Side-chain requirements of a minibinder for the Funneliformis protein 6675_t:CDS:1

The target was 6675_t:CDS:1, a protein from Funneliformis, of which the sequence used here may represent a single domain: MNSQQLNSFLRRANYDRITVPDMNYVRRLITQALPGRIHRRMTGIKLLKRNVILEANRLRIIQRHIINLATNHFWQILPISQRNQFTTLANRVNSMNPNYTSRRDTLYRISQIPEQQETNNEFEDMFFHGSSFP

The site was largely helical and rich in arginine, with isoleucine and leucine side chains exposed among the charges. Design began from a 92-residue minibinder: SALEALIDSFGNNLRAFKEFLVDAILSPDVTEEQLSLIQEAVRLYRKERGAPQEVVDAFRELLEQQRDDLAEEEGFEDEEDDEDYEEVFGSN

Predicted structure:
Amino acid sequence: MNSQQLNSFLRRANYDRITVPDMNYVRRLITQALPGRIHRRMTGIKLLKRNVILEANRLRIIQRHIINLATNHFWQILPISQRNQFTTLANRVNSMNPNYTSRRDTLYRISQIPEQQETNNEFEDMFFHGSSFP
Amino acid sequence: SALEALIDSFGNNLRAFKEFLVDAILSPDVTEEQLSLIQEAVRLYRKERGAPQEVVDAFRELLEQQRDDLAEEEGFEDEEDDEDYEEVFGSN
Repeated sequence: MNSQQLNSFLRRANYDRITVPDMNYVRRLITQALPGRIHRRMTGIKLLKRNVILEANRLRIIQRHIINLATNHFWQILPISQRNQFTTLANRVNSMNPNYTSRRDTLYRISQIPEQQETNNEFEDMFFHGSSFP
Repeated sequence: SALEALIDSFGNNLRAFKEFLVDAILSPDVTEEQLSLIQEAVRLYRKERGAPQEVVDAFRELLEQQRDDLAEEEGFEDEEDDEDYEEVFGSN
């Protein structure tokens, strides 16, 4: 059953609609990212999955598991240059998103967490703007 | 448990704990099961050793980034975050 529906989708799907990035969607994501309306991290495979979802809708295939299997199939058969196109666009959306934190920034954040030890309150004035106490 | 023993081996040394977890998360061979165990280790360390909530929040962020990278490297896994699916199909 699932194999038959997956094979039907793969035969009927328009390869170019799936494997060519949707620049209108990317522009919409950037427009939404600038005011901070996007809270998720974008990835190249998520951009491809959106194309698969739209193509599935056109072909009236609504089953999530078929869409997920097709997404994985197209991602794995994409030449690396086309995967890189999707990944580059996703990174550009992320770079415009004030809610996005890069791996480098996250690692820096972790490195800056102070060791928390029981401390006493005798240095209250010194610690008010960074507040710590015993 | 193995998780409690790991936490006890670090004691109150938050620096060593953070360094160990970063190395584990970024290991090229890391698995989703290991990432889940690391997430639980962070929560347990905060609970038992009084680490700042920022430890939990920052490591959650790193874990999410690594999960996304693993999904992209190995192909899309079955994720339940289907915002795009709901946008297209989720009218009701």

All structures and outcomes were computed rather than measured, so even a plausible effect on binding remains a prediction. Every mutation was made in the binder, and each variant was compared with the template, the best design at that point.

After Leu62Phe and Phe76Gln, the binder was predicted to bind far more loosely. Leu62, in helix 4, had packed against target Thr106, Leu107 and Ile110, while the loop residue Phe76 only grazed target Ile45 and Asn72. The variant could not be placed reliably. An aromatic ring may have fitted poorly in leucine's place, although neither mutation was tested alone.

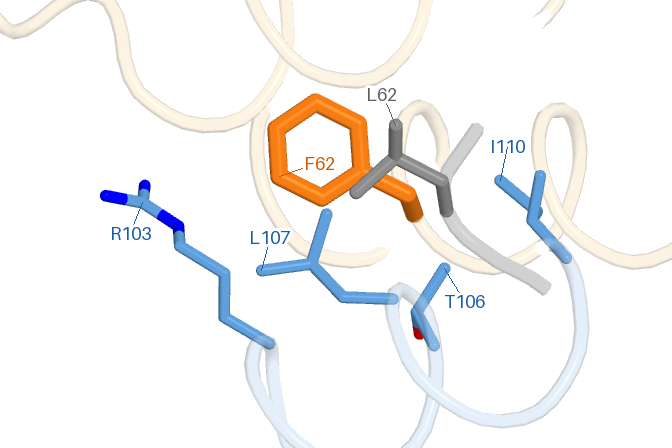
Leu62Phe beside target Arg103, Thr106, Leu107 and Ile110, with the old side chain gray, the new one orange and target residues blue. Only one of the repeated predictions is pictured each time, with dashes for its possible hydrogen bonds; the discussion ignores those that don't recur across predictions.

The Val55Lys and Glu61Tyr variant was judged much worse in predicted binding. In helix 4, Val55 had rested on target Ile113, and Glu61 had formed hydrogen bonds to target Thr101 and Thr106 and a salt bridge to Arg109. No dependable pose emerged. Adding a positive charge and removing a negative one plausibly suited this basic surface poorly.

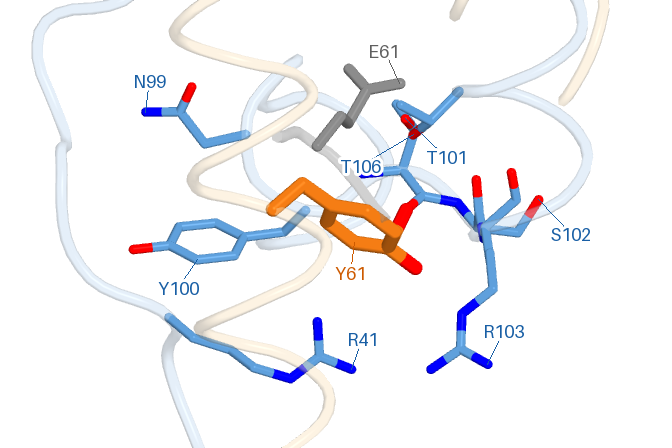
Glu61Tyr with target Arg41, Asn99 to Arg103, and Thr106.

Val22Gly with Glu54Leu caused a severe predicted impairment. Val22, in helix 2, had covered target Leu107 and Ile110, and Glu54, in helix 4, had paired with target Arg109 and touched Ile113. The variant's position was uncertain. Glycine offers no side chain for packing and tends to destabilize helices, which could explain the loss, though Leu54 may have contributed.

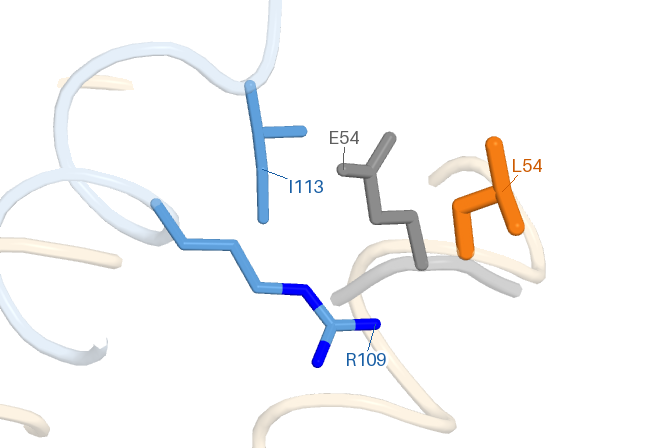
Glu54Leu, laid onto the template's pose, near target Arg109 and Ile113.

Predicted binding by the Leu62Tyr and Phe89Leu variant trailed far behind that of the template, and no convincing complex was obtained. Phe89, in helix 5, had packed against target Ile53, Asn57, Ile62 and Ile67, a patch that leucine might fill less completely. Position 62 had also received another aromatic ring, so both hydrophobic contacts may have suffered.

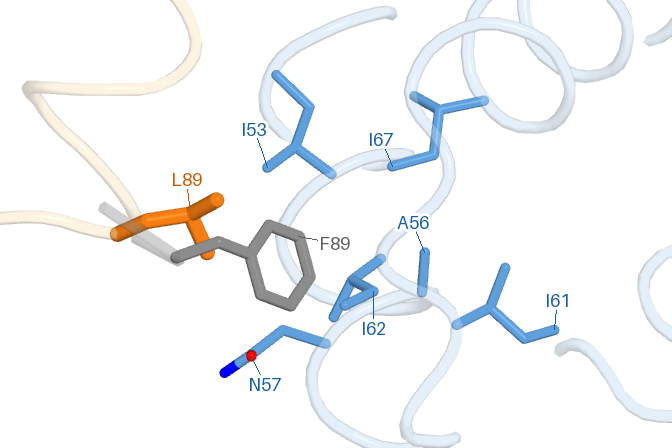
Phe89Leu among target Ile53, Ala56, Asn57, Ile61, Ile62 and Ile67.

For the Glu48Lys variant, computed binding persisted essentially unchanged. Neither side chain at this helix 3 position made steady contact with the target, which may explain why a charge reversal was tolerated. A few contacts appeared elsewhere, including binder Lys18 against target Glu115, but the starting design remained the template.

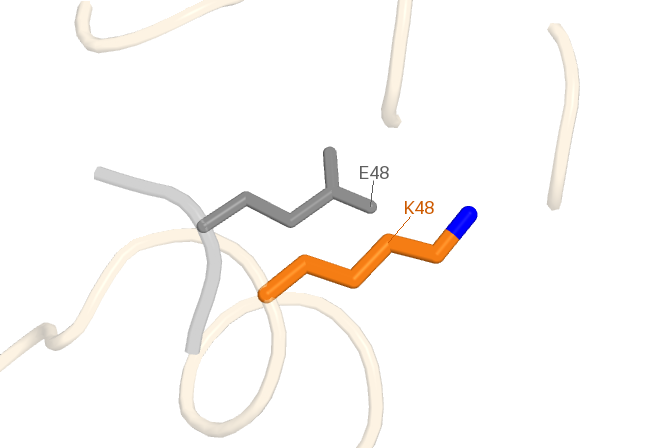
Glu48Lys, with no target residue close enough to be drawn.

With Glu61Ser and Val88Thr, the binder was expected to bind much more weakly than the template, and its placement was unresolved. Serine is uncharged and probably too short to reproduce the bonds of Glu61 to target Thr101, Thr106 and Arg109. In helix 5, threonine introduced a hydroxyl where Val88 had packed on target Ile53 and Asn57. Either change could have been costly.

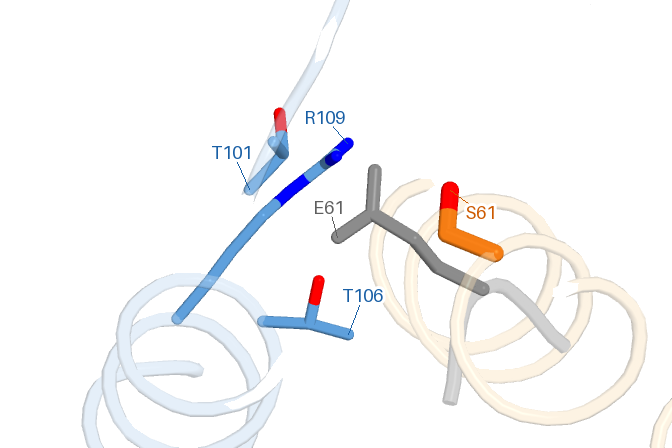
Glu61Ser near target Thr101, Thr106 and Arg109.

After Glu54Asp and Glu86Val, the binder was predicted to bind more loosely. Asp54 still touched target Ile113 but no longer paired with Arg109. In helix 5, Val86 merely brushed target Arg64, with which Glu86 had formed a salt bridge, and binder Glu83 and Asp84 lost their bridges to target Arg40. The weakened charge pairing along helix 5 offered one explanation, without separating the two mutations.

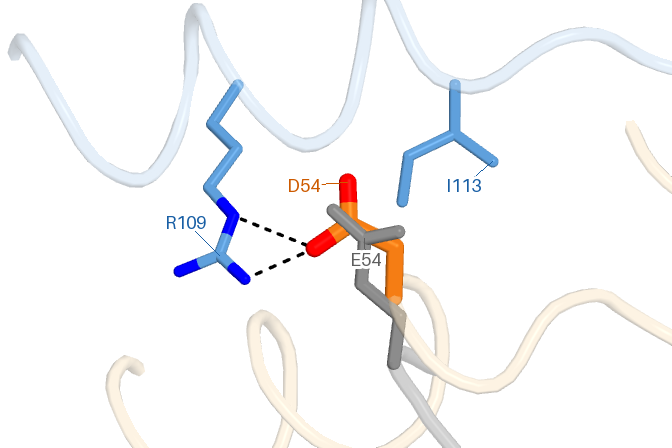
Glu54Asp beside target Arg109 and Ile113.

Binding of the Ala58Lys and Phe76Leu variant was computed to be far worse. Ala58, in helix 4, had lain against target Arg109, where a long, positive lysine could bring both crowding and repulsion. Phe76 had made only glancing contacts, but with no trustworthy pose its role could not be excluded.

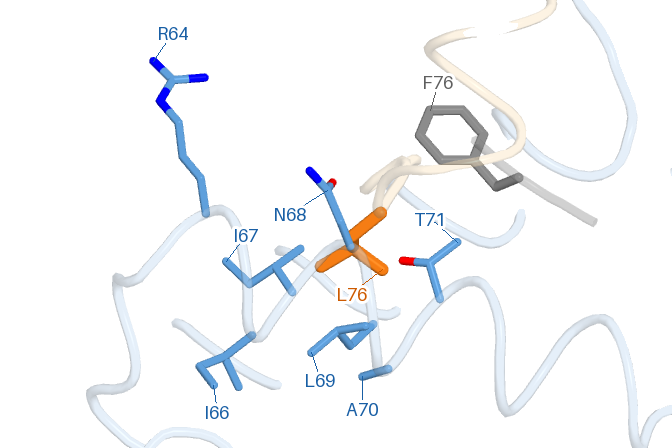
Phe76Leu, laid onto the template's pose, with target Arg64 and Ile66 to Thr71.

Asn13Arg with Gly50Thr produced a large predicted impairment, leaving no well-defined complex. These loop residues had scarcely reached target Glu115 and Gln116, respectively, so the contacts did not explain the result. Asparagine and glycine often adopt backbone angles that other residues resist, and the binder's own turns may have been disturbed.

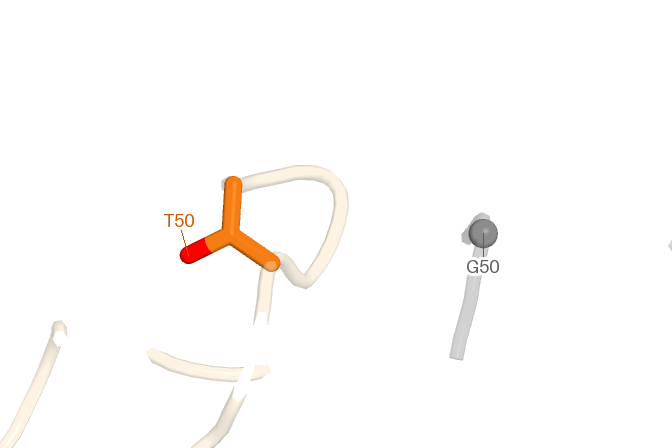
Gly50Thr, laid onto the template's pose, with no target residue close enough to be drawn.

Modelled binding by the Gln66Arg variant resembled that of the template. Gln66, in helix 4, had formed a hydrogen bond to target Arg103, which the new arginine hardly touched. Binder Gln65 took up a bond to Arg103, perhaps compensating. The mutation was not retained.

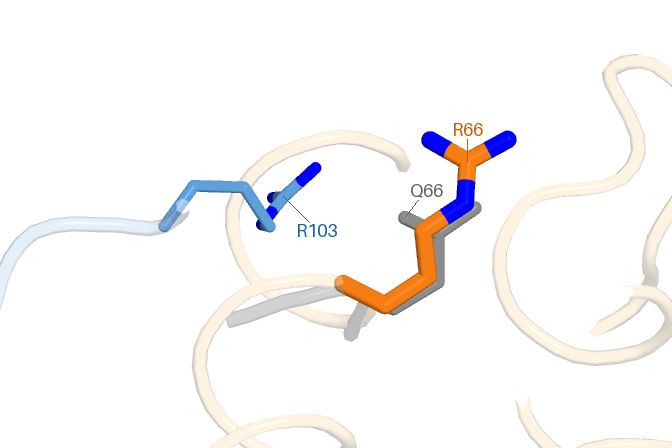
Gln66Arg next to target Arg103.

For Gln66Arg combined with Tyr85Phe, predicted binding again stayed about as it was. In helix 5, Phe85 lost the tyrosine's hydrogen bond to the backbone of target Ile62 but still packed on Ile62, Arg64 and Ile67. Since Gln66Arg alone had been neutral, the hydroxyl appeared dispensable with the ring in place. The template was kept.

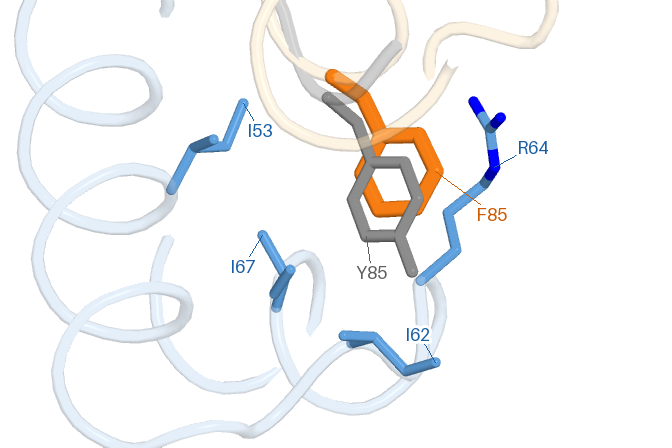
Tyr85Phe against target Ile53, Ile62, Arg64 and Ile67.

With Gln65Arg and Asp84Phe, the binder was expected to bind more weakly, and its pose was uncertain. Gln65, in helix 4, had bonded to target Thr106 and the backbone of Thr101. Asp84, in helix 5, had bonded to target Tyr25, paired with Arg40 and packed on Arg50. Phenylalanine could supply neither polar bond, while Arg65 would add positive charge near target Arg103.

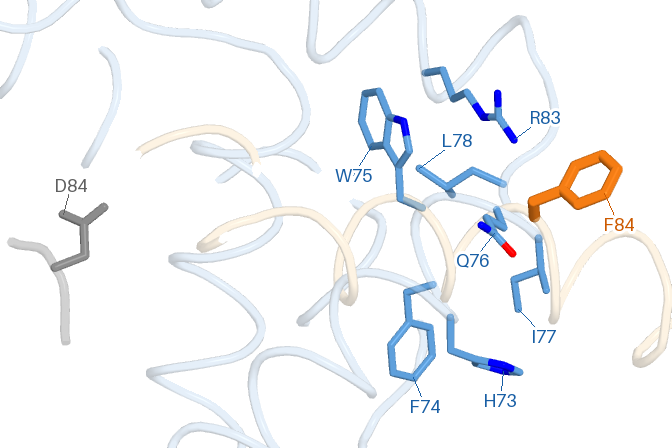
Asp84Phe, laid onto the template's pose, with target His73 to Leu78 and Arg83.

After Asn13His and Gln65Arg, the binder was predicted to bind far more loosely and could not be positioned with confidence. Asn13 had made little contact, whereas Gln65 had supplied hydrogen bonds. Both variants carrying Arg65 had now fared poorly, suggesting that a neutral amide suited this spot, but the same was true of both replacements of Asn13.

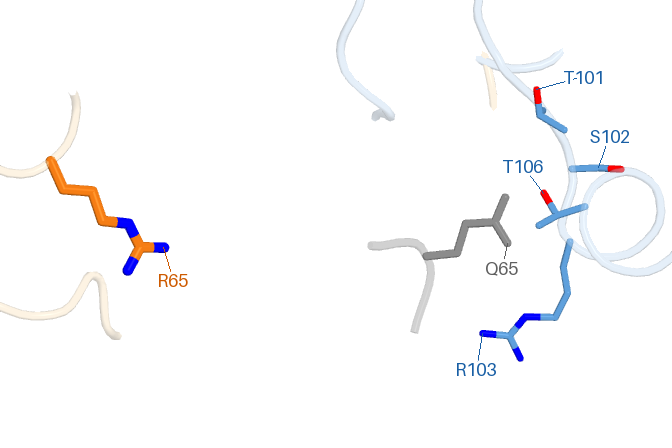
Gln65Arg, laid onto the template's pose, near target Thr101, Ser102, Arg103 and Thr106.

The Glu54Ser variant was judged better in predicted binding and became the template. Serine gave up the salt bridge to target Arg109 and only lightly touched that residue and Ile113. Elsewhere, binder Glu72 gained a hydrogen bond to target Thr43, and binder Phe76 settled against target Lys46 and Asn68. The local contacts did not explain the gain, although the binder may have seated itself differently. The bridge thus seemed dispensable, pointing to Glu86Val as the likelier liability in the earlier Glu54Asp pair.

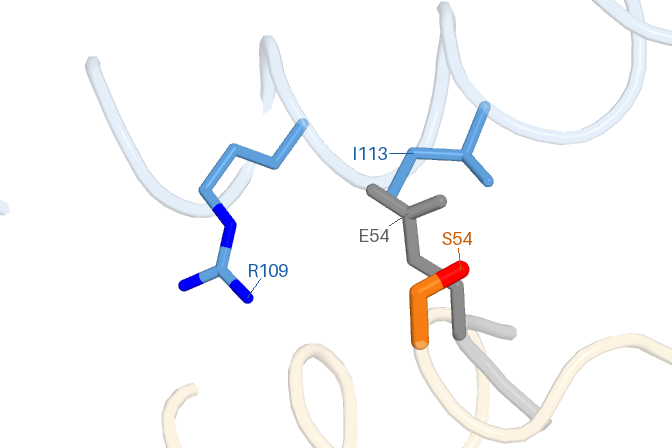
Glu54Ser beside target Arg109 and Ile113.

Asp84Ile with Val88Glu, made on this new template, greatly impaired modelled binding. No reliable pose was found. Isoleucine could not maintain the bonds of Asp84 to target Tyr25 and Arg40, and glutamate put a charge where Val88 had packed on target Ile53, Leu54 and Asn57. Both positions had seemingly received the opposite of the chemistry their surroundings favored.

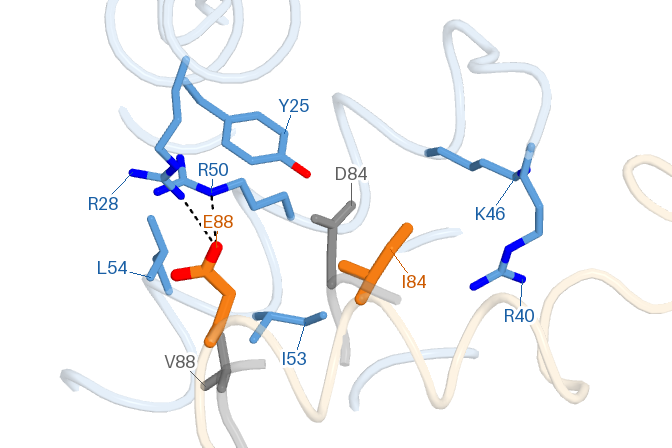
Asp84Ile and Val88Glu with target Tyr25, Arg28, Arg40, Lys46, Arg50, Ile53 and Leu54.

Predicted binding by the Glu48Lys and Ala58Thr variant surpassed that of the template, and both mutations were carried forward with Ser54. Lys48 again made no steady contact. Ala58 had packed only on target Ile110 in this template, whereas Thr58 reached both Arg109 and Ile110, and binder Leu14 and Lys18 gained contact with target Glu115. A modestly larger, uncharged side chain may have filled the space better. The earlier neutrality of Glu48Lys supported that reading, although Ala58Thr was never tested alone.

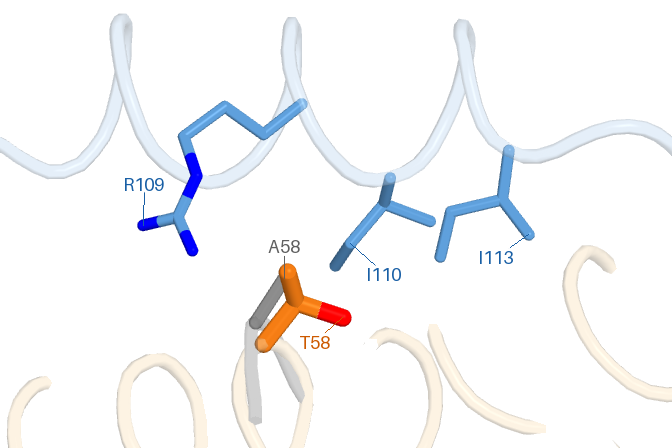
Ala58Thr against target Arg109, Ile110 and Ile113.

When Asp84Ile and Val88Glu were applied to the updated template, predicted binding deteriorated sharply. This time a pose was obtained, in which Ile84 barely reached target Tyr25 and Ile53, and Glu88 traded hydrophobic packing for salt bridges to target Arg28 and Arg50. Binder Glu86 and Glu87 lost their bridges to target Arg64 and Arg28, and binder Tyr85 no longer packed on target Ile62. The new charge pairs apparently did not repay the disruption along helix 5.

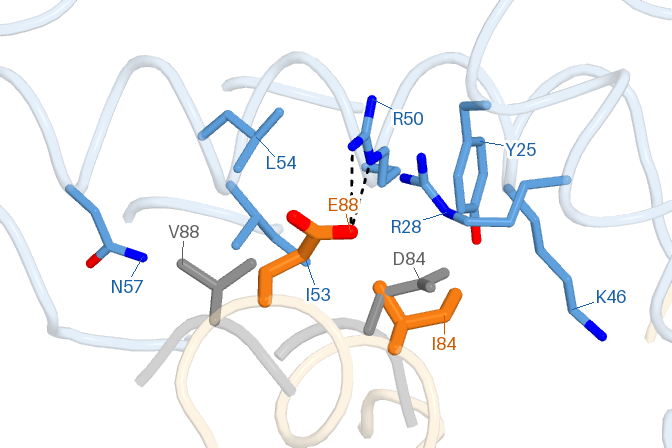
Asp84Ile and Val88Glu with target Tyr25, Arg28, Lys46, Arg50, Ile53, Leu54 and Asn57.

The best design overall carried Glu48Lys, Glu54Ser and Ala58Thr. It had a confidently modelled interface and was predicted to bind far better than the starting design: SALEALIDSFGNNLRAFKEFLVDAILSPDVTEEQLSLIQEAVRLYRKKRGAPQSVVDTFRELLEQQRDDLAEEEGFEDEEDDEDYEEVFGSN

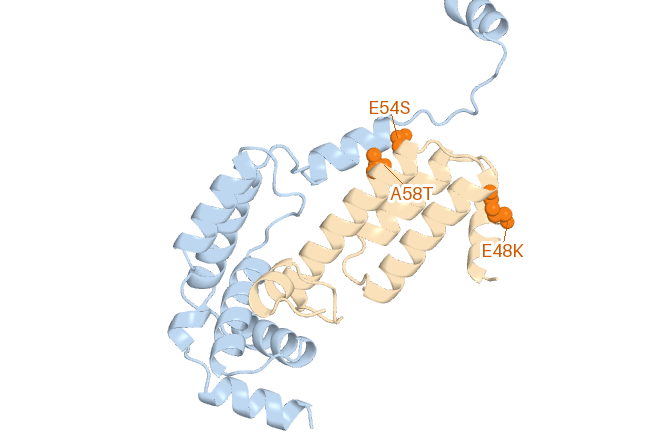
The final complex, with the target pale blue, the binder pale orange and the side chains that differ from the start shown as orange spheres.

Taken together, the predictions favored a binder that covered two hydrophobic patches and surrounded them with acidic and polar groups. At target Leu107, Ile110 and Ile113, this meant nonpolar binder residues Val22, Leu26, Val55, Phe59 and Leu62, with a small serine at 54 and a threonine at 58. At target Ile53, Ile62 and Ile67, it meant aromatic rings at binder positions 85 and 89 beside a nonpolar Val88. Binder Glu61, Asp68, Asp69 and the acidic residues at 82 to 84, 86 and 87 met the target's arginines and lysines, while Gln65 and Glu72 supplied hydrogen bonds and Phe76 packed between the two regions.

The predictions disfavored variants with positive charge at binder positions 55, 58 or 65, an aromatic ring at 62, glycine at 22, polar groups at 88, loss of the acids at 61, 84 or 86, or changes to the loop residues Asn13, Gly50 and Phe76. Because these mutations came in pairs, the individual cautions remain inferences. Salt bridges alone were a poor guide, since the modelled interface improved on losing the one at position 54 and worsened in a variant that gained them at 88.